Interviewer: The target is the phage-derived Gp49-like protein DUF891 from Kitasatospora.

Target sequence: MATPARRHRWLTGIREELAAGGRLYEIEVEEEVRLWLETLSDAEYAHVLRLAELLAVRGPELTEPYAKRLEHGVLELRPGPYRITYWLPAGRRAAVLLTCFRKRRDNDRPAKERAYRAKAACEAHHHGPGEHDVWSRTAKEAGR

Starting minibinder: SNEAVDEMLEEFLAIDELILSGKASLDEIYYRIGKIKEKVEGDPELKRLFDMHYEKLMELLEQ

Designer: All structures and binding outcomes here are computed, not measured.

Interviewer: Would you keep the binder mutant Asn2→Leu + Lys56→Gln or drop it?

Designer: Keep it; predicted binding improves, making it the best design so far. Lys56 holds a positive charge near the target's Arg50. Neutral Gln56 hydrogen-bonds to that arginine and still rests against target Trp10, while Leu2 only grazes the target. Relieving repulsion probably helps, though the mutations aren't separated.

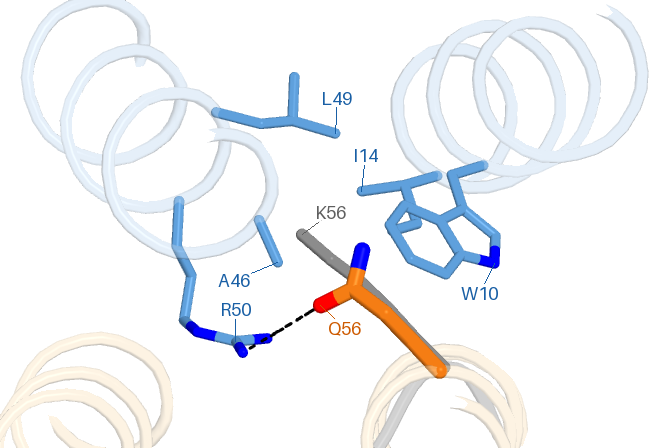
Lys56→Gln near target Trp10, Ala46 and Arg50, with the old side chain gray, the new one orange and target residues blue. These views use one predicted model apiece and draw its polar contacts as dashes; the description keeps to bonds found in a majority of the models.

Interviewer: True or false: Leu9→Phe + Leu49→Met + Leu60→Phe strengthens binding.

Designer: False; predicted binding weakens. Phe9 reaches additional target residues, Leu18 and Arg50, and Met49 keeps its contact with Leu18. But Phe60 loses leucine's contact with target Trp10, which may outweigh those gains.

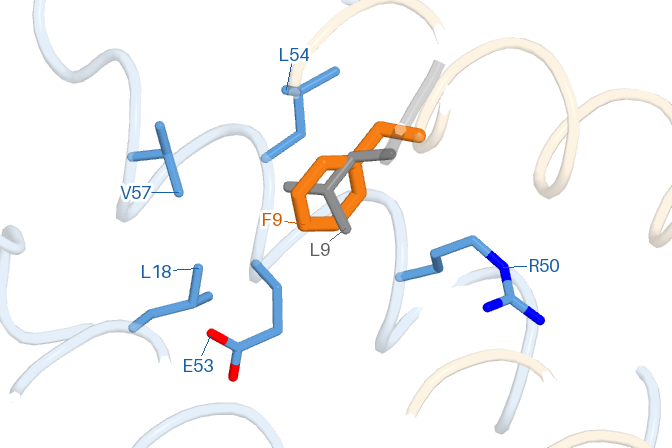
Leu9→Phe with target Leu18, Arg50, Glu53 and Leu54.

Interviewer: Does Val5→Leu + Glu10→Trp + Gln56→Asp make this a weaker binder?

Designer: Yes, much weaker in the prediction. Leu5 and the new tryptophan add packing, but Glu10's salt bridge to target Arg58 disappears. Asp56 pairs with target Arg6, abandoning Trp10 and Arg50. The new contacts seem a poor exchange.

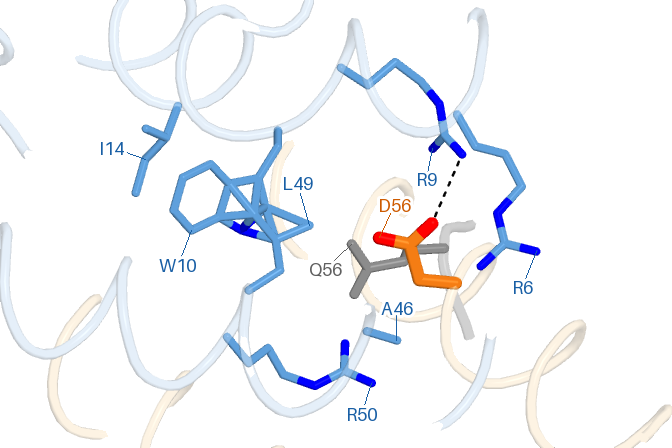
Gln56→Asp with target Arg6, Trp10 and Arg50.

Interviewer: Keep or drop Val5→Ile + Glu10→Asp?

Designer: Drop it; modelled binding suffers. Ile5 settles against target Leu18. Asp10 hydrogen-bonds to target Tyr66 but loses the Arg58 salt bridge, perhaps because it is one carbon shorter than glutamate.

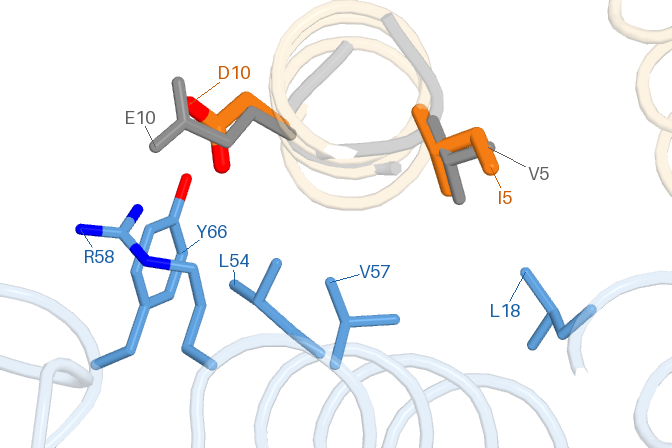
Glu10→Asp and Val5→Ile with target Leu18, Arg58 and Tyr66.

Interviewer: True or false: Phe12→Gln + Leu20→Asp + Gln56→Trp strengthens binding.

Designer: False; predicted binding is far weaker. No reliable bound arrangement emerges, so there are no new contacts to explain it. Plausibly, Phe12's ring is missed at target Arg50, Asp20 is repelled by target Glu44, or tryptophan crowds position 56.

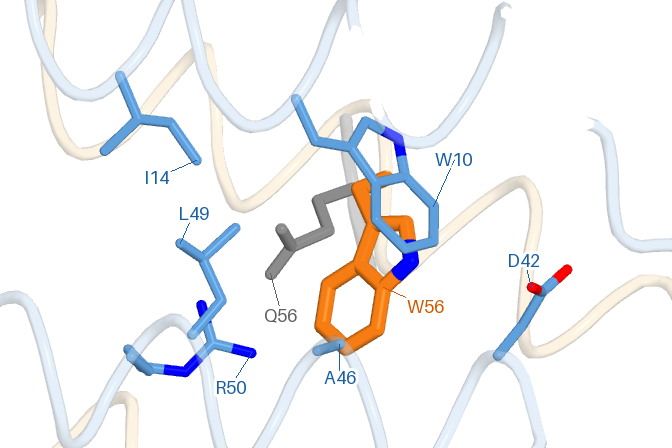
Gln56→Trp laid onto the earlier design's pose, with target Trp10, Ala46 and Arg50.

Interviewer: Does Glu17→Gln + Leu49→Asp weaken the binder?

Designer: No, predicted binding is about unchanged, so the best design so far stays. Binder residue 17 only brushes target His47 either way. Asp49 leaves target Leu18 for the like-charged target Glu17, which loses its salt bridge to binder Arg48. The contacts don't explain why this costs so little.

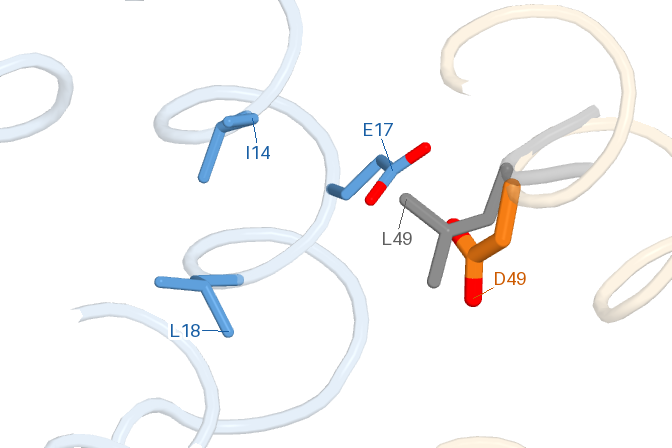
Leu49→Asp with target Ile14, Glu17 and Leu18.

Interviewer: Would you keep Val5→Leu + Asp6→Ala + Asp16→Ser?

Designer: Drop it; computed binding suffers. Leu5 meets target Val57, but two salt bridges go: Asp6 to target Arg58 and Asp16 to target Arg50. Binder Glu3 picks up Arg58, apparently without making up for the losses.

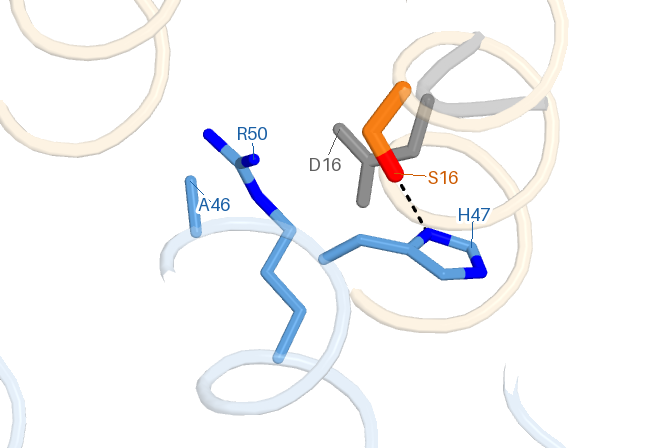
Asp16→Ser with target Ala46, His47 and Arg50.

Interviewer: True or false: Glu10→Asp + Gln56→Val strengthens binding.

Designer: False; it's predicted to weaken. Asp10 again gives up target Arg58. Val56 still touches target Trp10, but its nonpolar side chain cannot hydrogen-bond to Arg50. Either loss could matter.

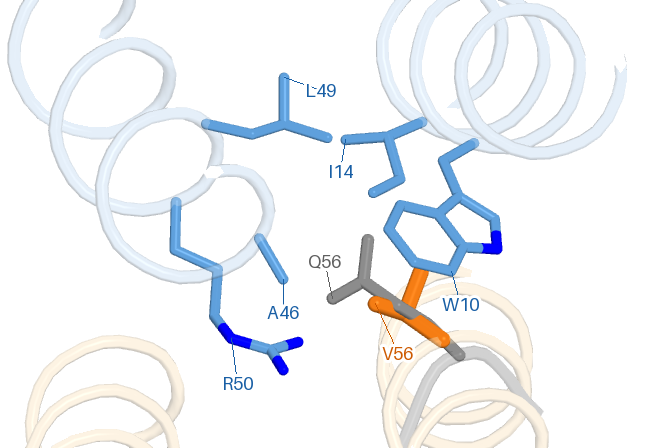
Gln56→Val with target Trp10, Ala46 and Arg50.

Interviewer: Does Asp6→Glu + His53→Tyr + Leu57→Tyr make it a weaker binder?

Designer: No, a stronger one by prediction, and it becomes the best design so far. The longer Glu6 keeps the salt bridge to target Arg58 and also lies against Leu54 and Val57. Tyr53 loses histidine's Ile14 contact and Arg50 hydrogen bond, but packs against target Arg50 and Glu53, still hydrogen-bonding to the latter. Tyr57 hydrogen-bonds to Arg50, which leucine hardly reached. Long side chains with polar tips seem to suit this charged surface, though no single mutation can take the credit.

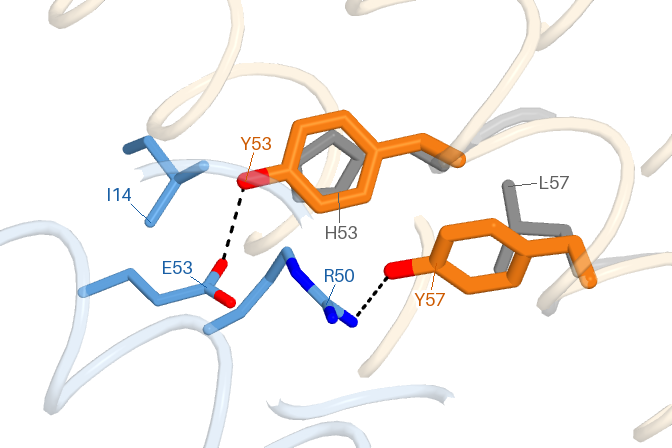
His53→Tyr and Leu57→Tyr with target Ile14, Arg50 and Glu53.

Interviewer: Keep or drop Leu20→Phe + Gln56→Asp + Leu60→Ala?

Designer: Drop it; predicted binding falls sharply. Phe20 keeps leucine's neighbours, but Asp56 again turns to target Arg6, and little Ala60 no longer reaches target Trp10. Binder Glu59 also loses its bonds to Arg9 and Trp10, so the damage probably centres on that tryptophan.

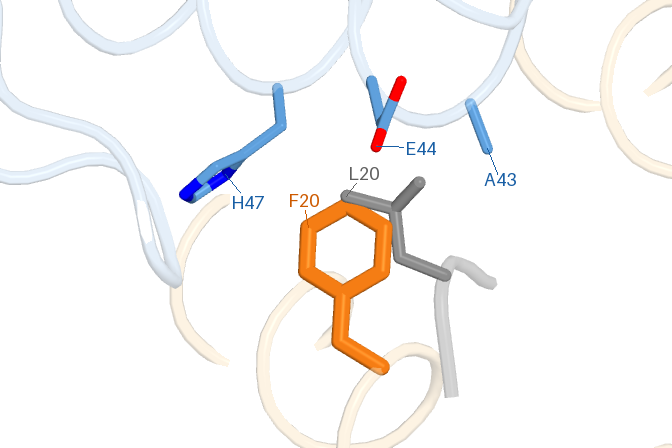
Leu20→Phe with target Ala43, Glu44 and His47.

Interviewer: True or false: Leu9→Met + Phe12→Leu + Glu45→Phe strengthens binding.

Designer: False; modelled binding is essentially unchanged, and the mutations aren't carried forward. Met9 spreads beyond target Leu54 to Leu18, Glu53 and Val57, Leu12 takes over against Arg50, and Phe45 covers target Glu17 and Gly21. Small packing losses at binder Leu49 and Tyr53 may offset the gains.

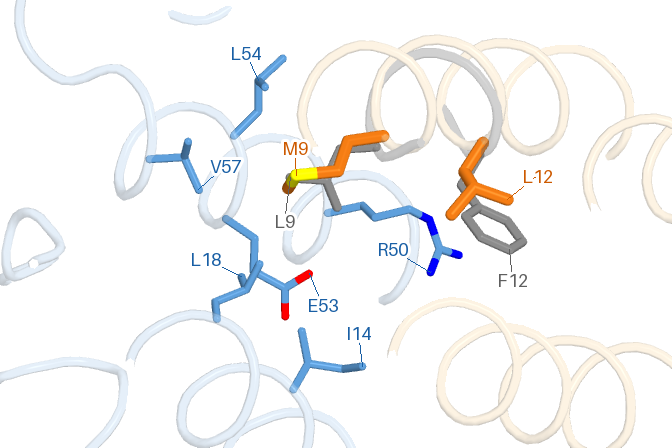
Leu9→Met and Phe12→Leu with target Leu18, Arg50, Leu54 and Val57.

Interviewer: Does Glu45→Phe + Leu49→Asn + Leu60→Lys weaken the binder?

Designer: Yes, greatly, according to the prediction. Lys60 forms a salt bridge with target Asp42, but binder positions 56, 59 and 60 all let go of Trp10. Phe45 adds packing, while Asn49 retains only target Ile14. Since changes at 45 and 49 were tolerated before, I suspect position 60.

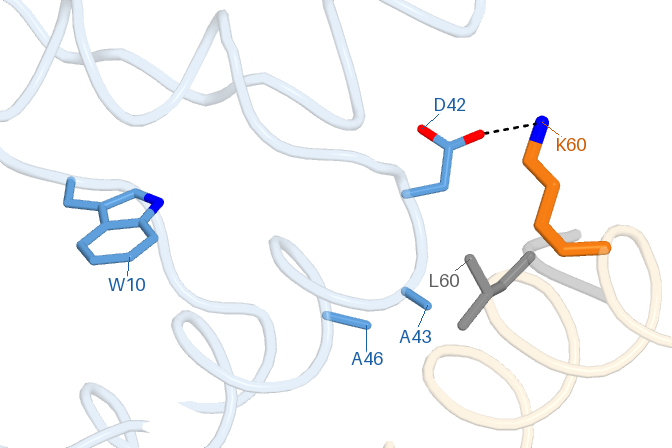
Leu60→Lys with target Trp10, Asp42 and Ala43.

Interviewer: Would you keep Glu45→Asp + Arg48→Glu + Leu60→Gln?

Designer: Drop it; expected binding suffers. Asp45 makes no lasting contact, and Glu48 turns a salt bridge with target Glu17 into a meeting of like charges. Gln60 touches only target Ala43, and the same three Trp10 contacts vanish.

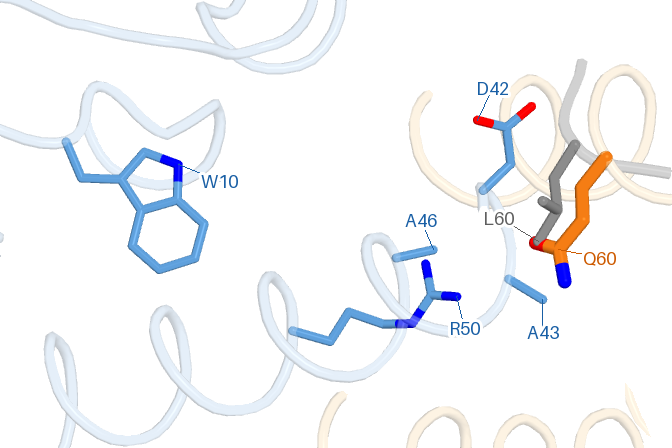
Leu60→Gln with target Trp10, Asp42 and Ala43.

Interviewer: True or false: Leu20→Tyr + Tyr53→Asp + Leu60→Asn strengthens binding.

Designer: False; predicted binding is much weaker. Tyr20 leaves target Ala43, Glu44 and His47 for Gly80 and Pro81, perhaps being too large for the original site. Asp53 gains a salt bridge to target Arg50 but loses Glu53, and Asn60 loses Trp10.

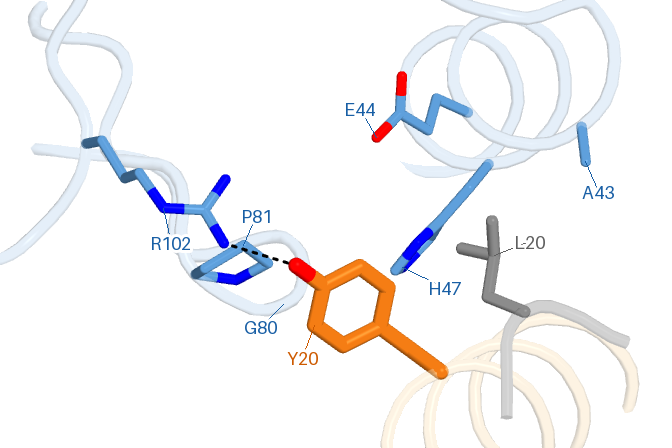
Leu20→Tyr with target Ala43, Glu44, His47, Gly80 and Pro81.

Interviewer: Does Glu45→Asn + Leu49→Ile make it a weaker binder?

Designer: No, computed binding stays about level, and so the best design so far remains. Asn45 gives up only a faint contact with target Glu17. Ile49 stays against that residue but loses Ile14. This edge of the interface seems forgiving.

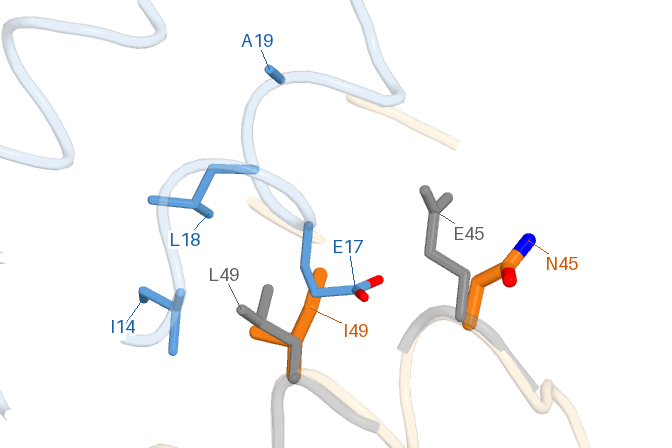
Leu49→Ile and Glu45→Asn with target Ile14, Glu17 and Leu18.

Interviewer: Keep or drop Asp16→Ser + Leu20→Ile + Lys37→Arg?

Designer: Either way; predicted binding hardly shifts, and it isn't carried forward. Ile20 keeps all of leucine's partners, Ser16 hydrogen-bonds to target His47, and position 37 stays out of contact. Asp16 has no Arg50 salt bridge in the best design so far, which may be why serine is tolerated now.

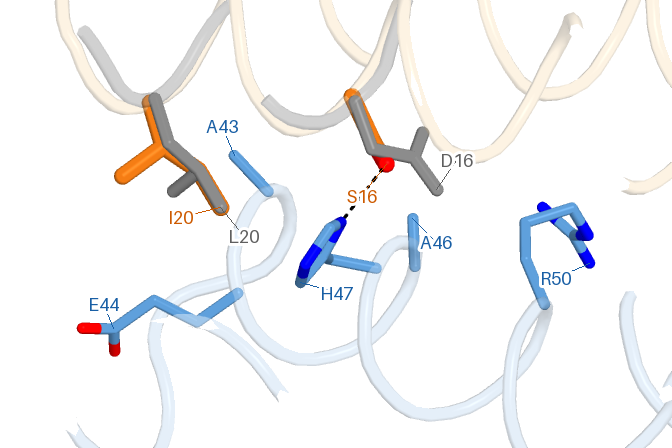
Leu20→Ile and Asp16→Ser with target Ala43, Glu44, His47 and Arg50.

Interviewer: True or false: Leu2→Phe + Asp16→Trp strengthens binding.

Designer: False; modelled binding weakens greatly. Both rings add contacts, Phe2 around target Gly21 and Leu24, and Trp16 at Ala43 and Ala46. Yet binder Phe12 and Tyr57 both lose target Arg50, suggesting that the extra bulk disturbs the fit there.

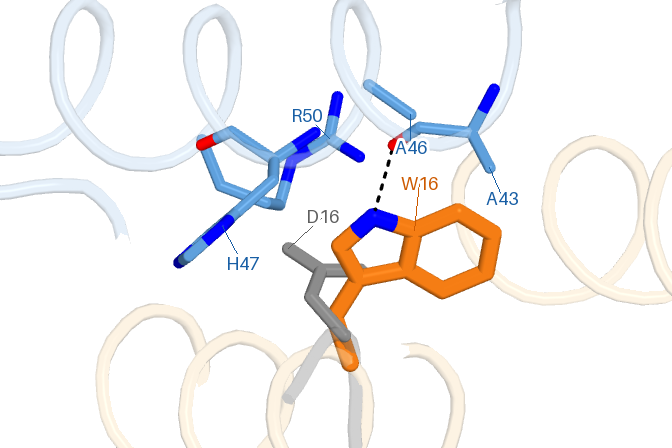
Asp16→Trp with target Ala43, Ala46, His47 and Arg50.

Interviewer: Which design comes out best overall?

Designer: The one carrying Asn2→Leu + Asp6→Glu + His53→Tyr + Lys56→Gln + Leu57→Tyr. It is predicted to bind far better than the starting design, with a confidently modelled interface.

Final sequence: SLEAVEEMLEEFLAIDELILSGKASLDEIYYRIGKIKEKVEGDPELKRLFDMYYEQYMELLEQ

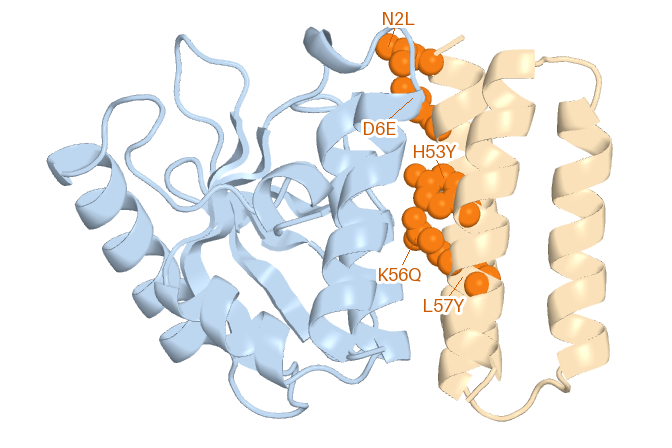
The whole final complex, with the target pale blue, the binder pale orange and side chains that differ from the start as orange spheres.

Interviewer: What does this target want from a binder?

Designer: The predictions favor a binder whose first and third helices hold three target residues. At Arg58, they favor glutamates at binder positions 6 and 10. Around Arg50, they favor nonpolar packing from positions 12 and 13, tyrosines at 53 and 57, and a neutral hydrogen-bonding glutamine at 56. At Trp10, they favor Gln56, Glu59 and Leu60 together; every replacement of Leu60 loses that contact.

Position 20 appears to suit a medium nonpolar side chain, leucine or isoleucine, while 45 and 49 are more permissive. Avoid charge at 56, shortening Glu10, bulky rings at 16 or 20, and trading established contacts for a new salt bridge. These preferences are inferences, since every mutant changes several residues at once.